# Designing a nanobody against an SCP2 domain

The target, an SCP2 sterol-binding domain-containing protein from a Saprospiraceae bacterium: METFDFLMNLPNKVNALALEGMNTCFHFDLEGEGGGQVSVIVENGKMISQSGLVGTASCIIRAQAADLKKVFKGELNPMMAILTGKLKISNQAEMLKFAKLLGWM

The starting nanobody: DVQLQASGGGSVQAGGSLRLSCVASQNISSMNQVGWYRQVPGSQRERVALIMGFIKDYAGSVEGRFTISRDNAKNSIYLQMNNLKPEDSAVYYCRALKGNPYWGQGTQVTVSS

Predicted complex (target, then binder):
Amino acid sequence: METFDFLMNLPNKVNALALEGMNTCFHFDLEGEGGGQVSVIVENGKMISQSGLVGTASCIIRAQAADLKKVFKGELNPMMAILTGKLKISNQAEMLKFAKLLGWM
Amino acid sequence: DVQLQASGGGSVQAGGSLRLSCVASQNISSMNQVGWYRQVPGSQRERVALIMGFIKDYAGSVEGRFTISRDNAKNSIYLQMNNLKPEDSAVYYCRALKGNPYWGQGTQVTVSS
């Protein structure tokens, strides 16, 4: 599954109970094959994904699509990806919310 | 180190069902990811189904037919495999990710036409 498609379908994969009390917006700006721009928006416990960098982001994530795909597959440790600059994050505190959804924190 | 023991494989006719089980030696609630991969000889292992925190993710070829679940009290991960097809024949491996990946022993699934 391509990284863009995974993020676009994330609302269909997440347990809605995990979204209670969450209000945030993530912009994913991904380069390379399988990449693109995706906004993941959580409001009132509902998540939606939209193509493009929509609205005002609380956190911007920049990476090569292939590197983020490896992180999702468990082939690249997310902390190592951040430390080596393969995953660039504008707001670490806000990223923690996303990381918890994925079981990484 | 995490030890994983996979079981539940076997031979089944196309359209049939199997349930795979994987028992972990440590508390699976502390794992970053748990899931199932499969491998046909001569190919790389491929993802079948993962649980990543609050996210479940399936390979497109099995979506709607396979269901991953976990039982933290039993330290167990399951794969319910319905409407099996010959192309599902492979050795199935469970995996747990706790900083590092840990693999179970394979269990063979063979689906006959």
């Amino acid at each position: 599954m391509e990284t863009f498609d995974f993020l676009m379908n994330l609302p269909n994969k997440v347990n809605a109970l995990a979204l209670e009390g969450m209000n945030t917006c993530f912009h994913f700006d991904l380069e390379g094959e399988g990449g693109g721009q995706v906004s993941v928006i959580v409001e009132n416990g509902k998540m939606i994904s939209q193509s493009g960098l929509v609205g005002t982001a609380s956190c911007i994530i920049r990476a090569q699509a292939a590197d983020l795909k490896k992180v999702f597959k468990g082939e690249l440790n997310p902390m190592m990806a951040i430390l080596t600059g393969k995953l660039k994050i504008s707001n670490q505190a806000e990223m923690l919310k996303f990381a918890k959804l994925l079981g990484w924190m | 180190d995490v030890q994983l023991q996979a079981s539940g494989g076997g031979s089944v006719q196309a359209g049939g069902s199997l349930r795979l089980s994987c028992v972990a030696s440590q508390n699976i609630s502390s794992m970053n990811q748990v899931g199932w991969y499969r491998q046909v000889p001569g190919s790389q292992r491929e993802r079948v189904a993962l649980i990543m925190g609050f996210i479940k993710d399936y390979a497109g070829s099995v979506e709607g037919r396979f269901t991953i679940s976990r039982d933290n009290a039993k330290n167990s991960i399951y794969l319910q495999m319905n409407n099996l097809k010959p192309e599902d024949s492979a050795v199935y491996y469970c995996r747990a990710l706790k900083g590092n990946p840990y693999w179970g022993q394979g269990t063979q699934v063979t689906v006959s036409s």

The site spans target helices and neighboring loops. The nanobody's CDR2 lies along target residues Phe6, Leu10, Lys13 to Asn15, Ala18 and Lys100 to Leu102, while CDR1 and CDR3 hydrogen-bond to the backbone of target Phe72, Lys73 and Gly103. Numbering runs sequentially along each chain rather than by an antibody scheme.

All structures and binding outcomes here are predictions, with no affinity measurements behind them. Each trial changes the template, the best nanobody so far, and is compared with it.

## Trial 1

What does Phe54Met+Ile55Trp+Arg95Thr do to the starting design?

The variant is predicted to bind far worse. In CDR2, Phe54 rests against target Ala18, Lys100 and Leu101, and Ile55 against target Leu10, Lys13, Val14 and Leu102. Tryptophan may be too bulky there, and threonine too short to replace CDR3 Arg95's hydrogen bond to the target Lys73 backbone. The variant cannot be placed reliably, so its contacts are unknown. The template stays.

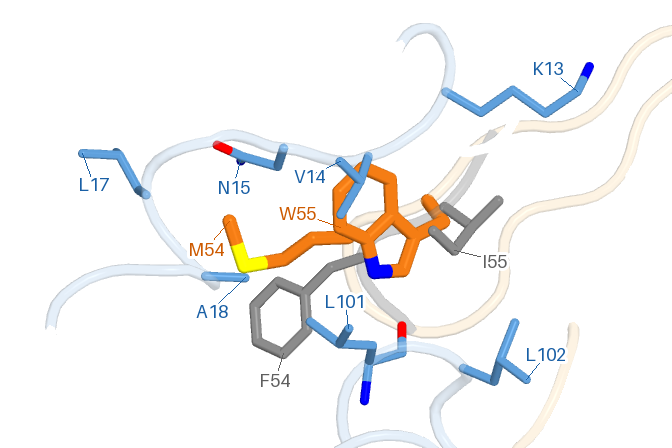
Ile55Trp and Phe54Met are overlaid on the template's pose, with old side chains gray, new ones orange and target residues, including Val14 and Leu101, blue. Here and below, any dashes link polar atoms that lie close in one sampled model; some don't hold up in repeat predictions, and the text doesn't count them.

## Trial 2

How does Gln33Trp+Met52Tyr+Ile55Leu fare?

It underperforms heavily in silico and is dropped. CDR1's Gln33 hydrogen-bonds to the target Phe72 backbone, and CDR2's Met52 leans on target Phe6. Rigid rings may fit poorly where these flexible side chains sit, and leucine shifts the branch point at 55. No dependable pose emerges to test these ideas.

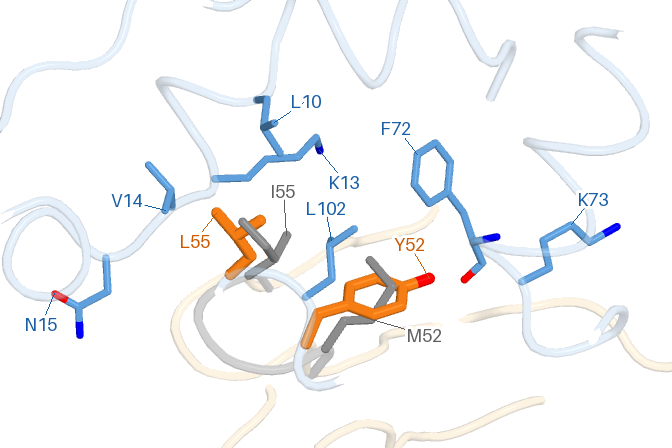
Ile55Leu and Met52Tyr are overlaid on the template's pose near target Leu10, Val14 and Phe72.

## Trial 3

What follows from Phe54Tyr+Leu97Tyr?

The pair makes a poorer predicted binder, and the template stands. Tyr54 adds a hydroxyl to a ring lying against the largely nonpolar surface of target Ala18 and Leu101, a possible mismatch. Tyr97 replaces a CDR3 leucine that only grazes target Gly74. The binding mode is uncertain, and neither change can be singled out.

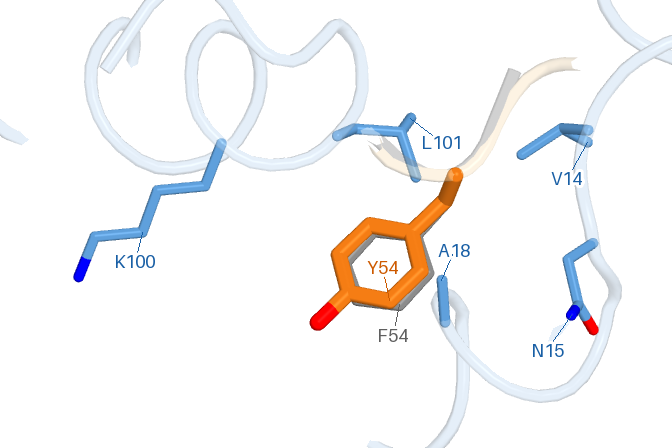
Phe54Tyr is shown with target Ala18, Lys100 and Leu101.

## Trial 4

How does Met31Gln+Lys56Tyr+Asp57Tyr compare with the template?

It is far inferior by the score, so it is set aside. CDR1's Met31 has no lasting target contact, and CDR2's Lys56 binds target Lys13 backbone to backbone. Neighboring Asp57 touches target Phe6 and forms a salt bridge with Lys13. Neutral tyrosine cannot make that bridge, a plausible cost, though the variant's placement is unresolved.

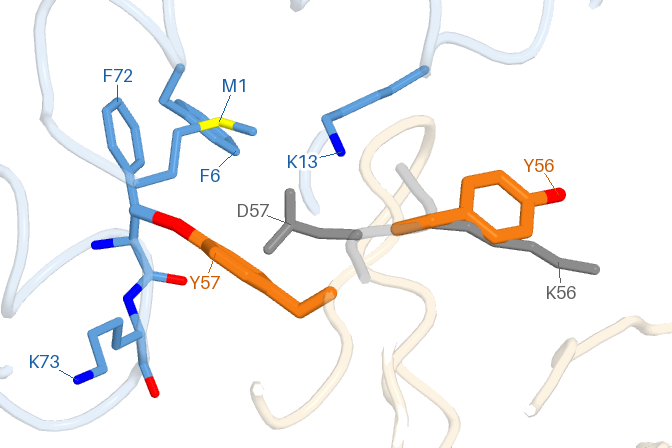
Asp57Tyr and Lys56Tyr appear beside target Phe6 and Lys13.

## Trial 5

What is the effect of Phe54Glu+Arg95Leu?

Predicted binding is much worse, and the template is kept. Glutamate brings a charge toward target Ala18 and Leu101, where shedding water could be costly. Leucine's side chain cannot donate a hydrogen bond to the target Lys73 backbone as arginine's can. Either might matter, but there is no trustworthy pose to check.

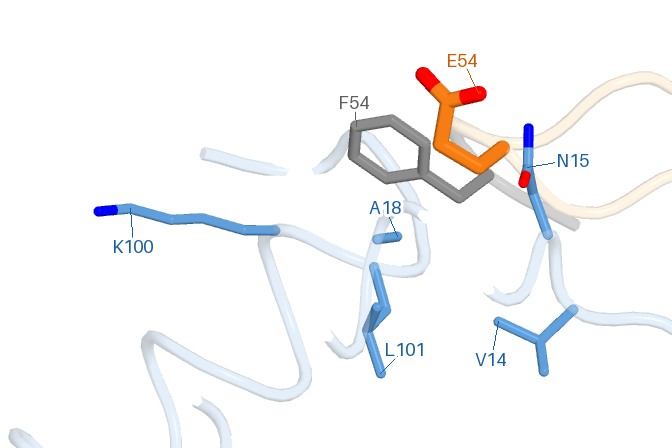
Phe54Glu is overlaid on the template's pose near target Ala18, Lys100 and Leu101.

## Trial 6

Where does Tyr58Gly+Arg95Asn+Leu97Asn lead?

It leads to a much poorer predicted binder, which is discarded. CDR2's Tyr58 and CDR3's Leu97 only brush target Met1 and Gly74, respectively. Glycine could loosen CDR2, however, and Asn95, though polar, lacks arginine's reach toward target Lys73. Both are inferences, as the variant has no clear position on the target.

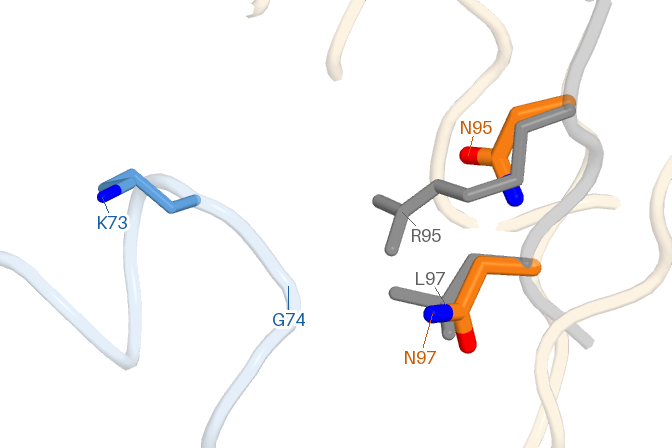
Leu97Asn and Arg95Asn are overlaid on the template's pose beside target Lys73 and Gly74.

## Trial 7

What happens with Phe54Met+Lys56Arg?

The variant falls far below the template in silico and is not kept. Methionine preserves hydrophobicity and arginine preserves charge. Binder residue 54 bonds to target Asn15 and Leu101 through its backbone, as 56 does to target Lys13, so those bonds could in principle survive. Yet no reliable pose results, and the old contacts do not explain so large a drop.

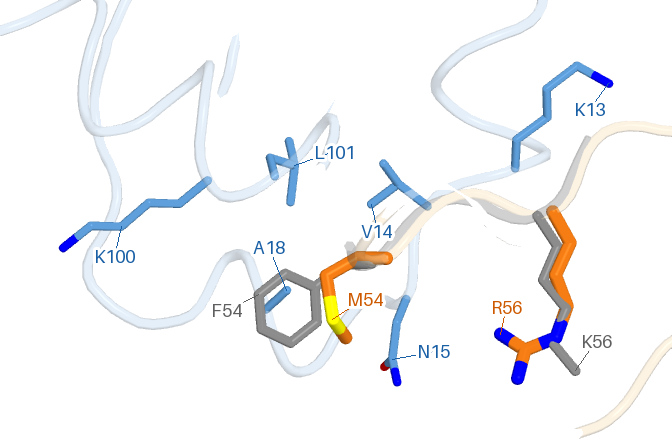
Phe54Met and Lys56Arg are shown with target Lys13, Asn15 and Leu101.

## Trial 8

How does Leu50Ala+Ile55Val+Asp57Asn perform?

It is predicted to bind far worse, leaving the template in place. CDR2's Leu50 makes no consistent target contact, though it may support the loop. Valine trims one carbon from the side chain facing target Leu10 and Val14. Asparagine keeps aspartate's shape but lacks the charge that pairs with target Lys13. With the pose in doubt, the causes cannot be separated.

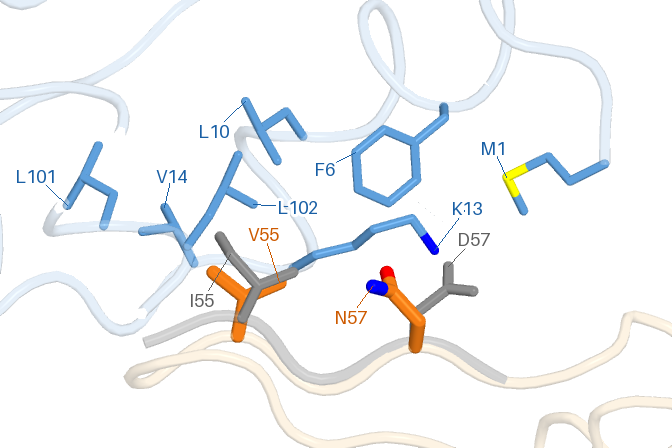
Ile55Val and Asp57Asn are overlaid on the template's pose near target Phe6, Leu10 and Lys13.

## Trial 9

What comes of Asn32Arg+Leu97Lys?

The pair underperforms in silico and is dropped. CDR1's Asn32 hydrogen-bonds to the target Gly103 backbone, while Leu97 sits at the fringe by target Gly74. Both replacements are long and positive, which may not suit a surface already carrying target Lys73. The modelled complex is too uncertain to confirm this.

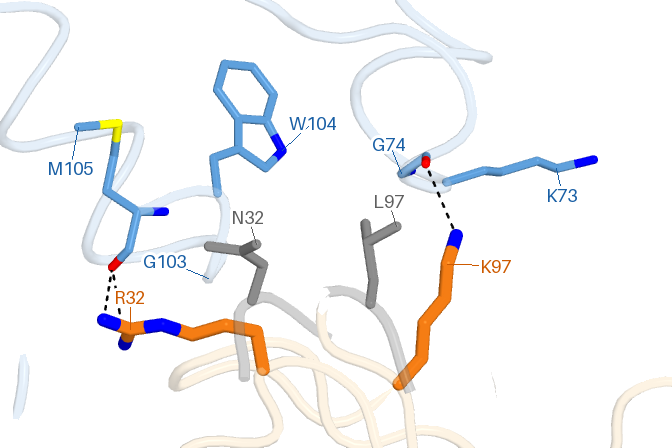
Asn32Arg and Leu97Lys appear with target Lys73, Gly74 and Gly103.

## Trial 10

How does Gly53Met+Asp57Asn+Arg95Leu turn out?

By the score it is greatly inferior, and the template remains. CDR2's Gly53 skims target Leu101, Leu102 and Gly103, where there may be little room for a side chain. The other changes remove the groups that bond to target Lys13 and Lys73. No convincing pose shows which matters most.

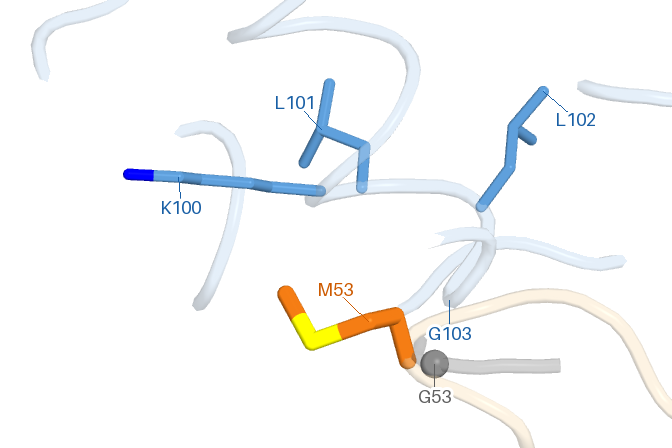
Gly53Met is shown against target Leu101, Leu102 and Gly103.

## Trial 11

What does Gln33Tyr+Phe54Gly do?

It gives a far poorer predicted binder, again not kept. Tyrosine may be unable to copy Gln33's hydrogen bond to the target Phe72 backbone. Glycine removes the whole side chain facing target Leu101 and may make CDR2 too flexible. The variant's own contacts cannot be read with confidence.

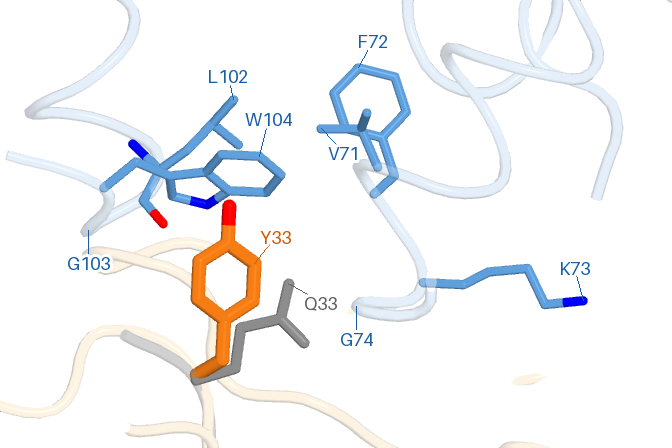
Gln33Tyr is overlaid on the template's pose near target Phe72, Lys73 and Gly103.

## Trial 12

What follows from Asn32Phe+Phe54Ala+Leu97Tyr?

The variant far outperforms the template in silico and replaces it. Phe32 trades the hydrogen bond to target Gly103 for contact with target Pro78 and Trp104, whose rings suit an aromatic partner. Tyr97 settles against target Gly74 and hydrogen-bonds to the Asn77 backbone. Ala54 gives up target Ala18 and Lys100 but still touches Leu101 and keeps the backbone bonds to Asn15 and Leu101, so a ring is evidently unnecessary here.

Elsewhere, binder Met52 gains target Phe72, and Arg95 shifts its bond from target Lys73 to Gly74. The credit belongs to the combination, since Tyr97 did not lift trial 3.

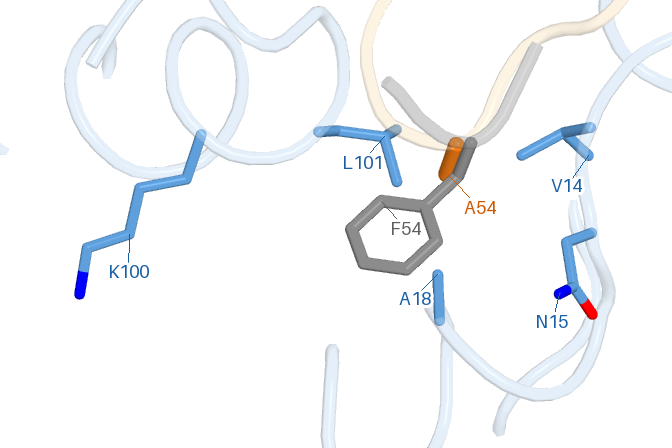
Phe54Ala is shown with target Asn15, Ala18 and Leu101.

## Trial 13

How does Phe32Asn+Gly53Asp+Tyr97Glu affect this template?

It is predicted to bind much worse and is discarded. The changes remove the rings that meet target Pro78 and Trp104 on one side and Gly74 and Asn77 on the other. In this template Gly53 bonds backbone to backbone with target Leu102, a close approach that aspartate may obstruct. These remain inferences, because the variant lacks a settled pose.

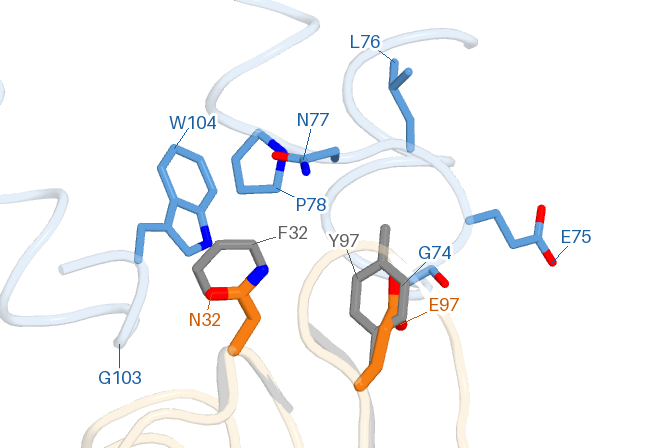
Tyr97Glu and Phe32Asn are overlaid on the template's pose near target Asn77, Pro78 and Trp104.

## Trial 14

What is the effect of Ile55Val+Gly99Asn?

The result is a far better predicted binder and becomes the template. Val55 keeps isoleucine's contacts with target Leu10, Lys13 and Val14 and regains Leu102, so a compact branched side chain appears sufficient. In CDR3, Gly99 only grazed target Asn77, whereas Asn99's amide can hydrogen-bond to it.

Binder Phe32 now also meets target Asn77, while Tyr97 adds contact with target Glu75 and a bond to the Leu76 backbone. Neither change is tested alone, but valine's presence here suggests that trial 8 suffered from its other changes or its different template.

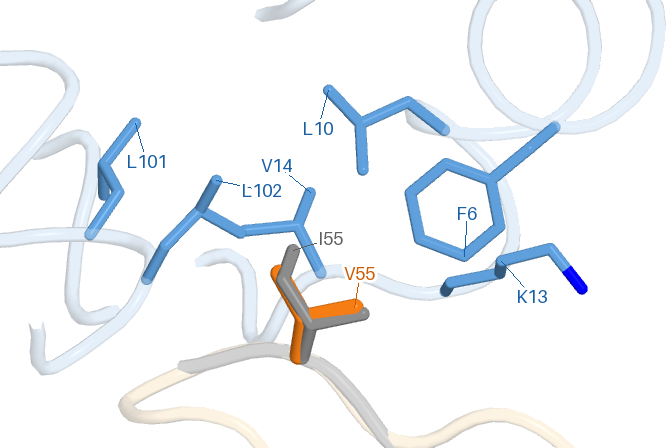
Ile55Val is shown among target Leu10, Lys13, Val14 and Leu102.

## Trial 15

How does Phe32Trp+Val55Tyr fare?

It is far inferior by the score, and the template stays. Trp32 keeps target Asn77, Pro78 and Trp104 and even adds a hydrogen bond to the Trp104 backbone. Tyr55 retains target Leu10, Lys13 and Val14 but swaps Leu102 for Phe6. Meanwhile binder Met52 loses target Phe72, and Tyr97 loses target Glu75 and its bond to Leu76. One or both larger rings may push the nanobody out of its close fit.

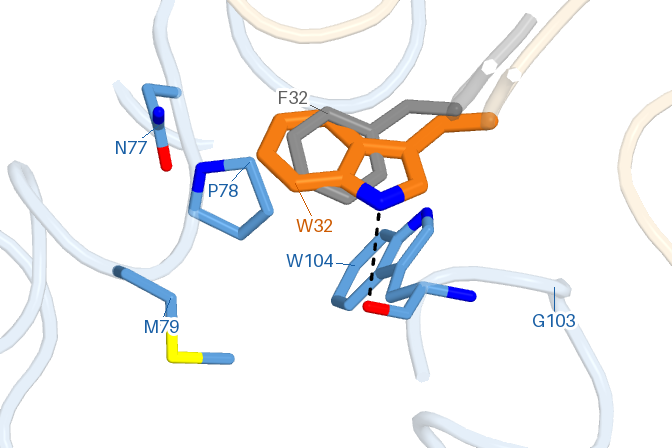
Phe32Trp appears beside target Asn77, Pro78 and Trp104.

## Trial 16

What happens with Gly53Pro+Lys56Ile?

The pair underperforms badly in silico and is not carried forward. Gly53 lies lightly against target Leu101 to Gly103, and Lys56 shares a backbone bond with target Lys13. Proline and isoleucine both restrict backbone geometry and could distort this stretch of CDR2, though no reliable pose confirms it.

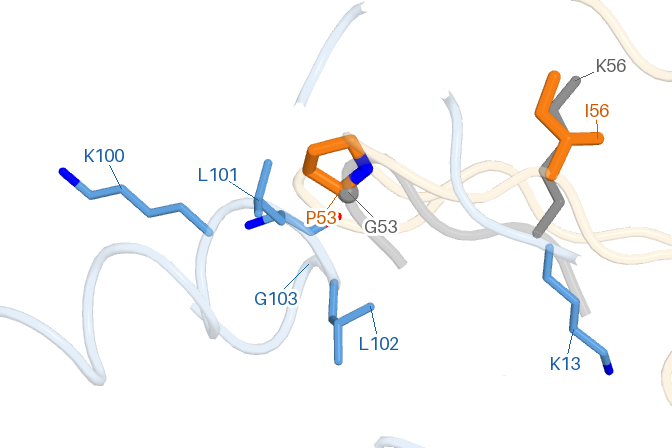
Gly53Pro and Lys56Ile are shown with target Lys13, Leu101 and Leu102.

## What the target wants

The best design is the one from trial 14, carrying Asn32Phe+Phe54Ala+Ile55Val+Leu97Tyr+Gly99Asn. It is predicted to bind far better than the start, with a confidently modelled interface.

Its sequence: DVQLQASGGGSVQAGGSLRLSCVASQNISSMFQVGWYRQVPGSQRERVALIMGAVKDYAGSVEGRFTISRDNAKNSIYLQMNNLKPEDSAVYYCRAYKNNPYWGQGTQVTVSS

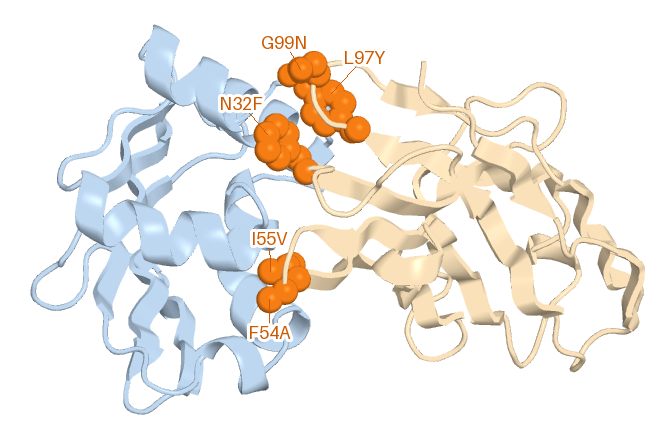
The final complex shows the target in pale blue and the nanobody in pale orange, with side chains that differ from the start as orange spheres.

In CDR2, the predictions favor backbone hydrogen bonds from positions 54 and 56 to target Lys13, Asn15 and Leu101, with compact side chains nearby: glycine at 53, alanine at 54 and valine at 55. Flexible Met52 covers target Phe6 and Phe72, and acidic Asp57 pairs with target Lys13.

In CDR1 and CDR3, they favor phenylalanine at 32 against target Pro78 and Trp104, and tyrosine at 97 along the target loop from Gly74 to Asn77. Gln33 and Arg95 supply hydrogen bonds to the backbone of target Phe72 and Gly74, while Asn99 and the Lys98 backbone bond to target Asn77.

The predictions disfavor variants that put large rings at 33 or 55, charges at 32 or 97, or anything else tried in place of Gly53, Asp57 or Arg95. Because every trial combines changes, these preferences are inferences from combinations rather than verdicts on single residues.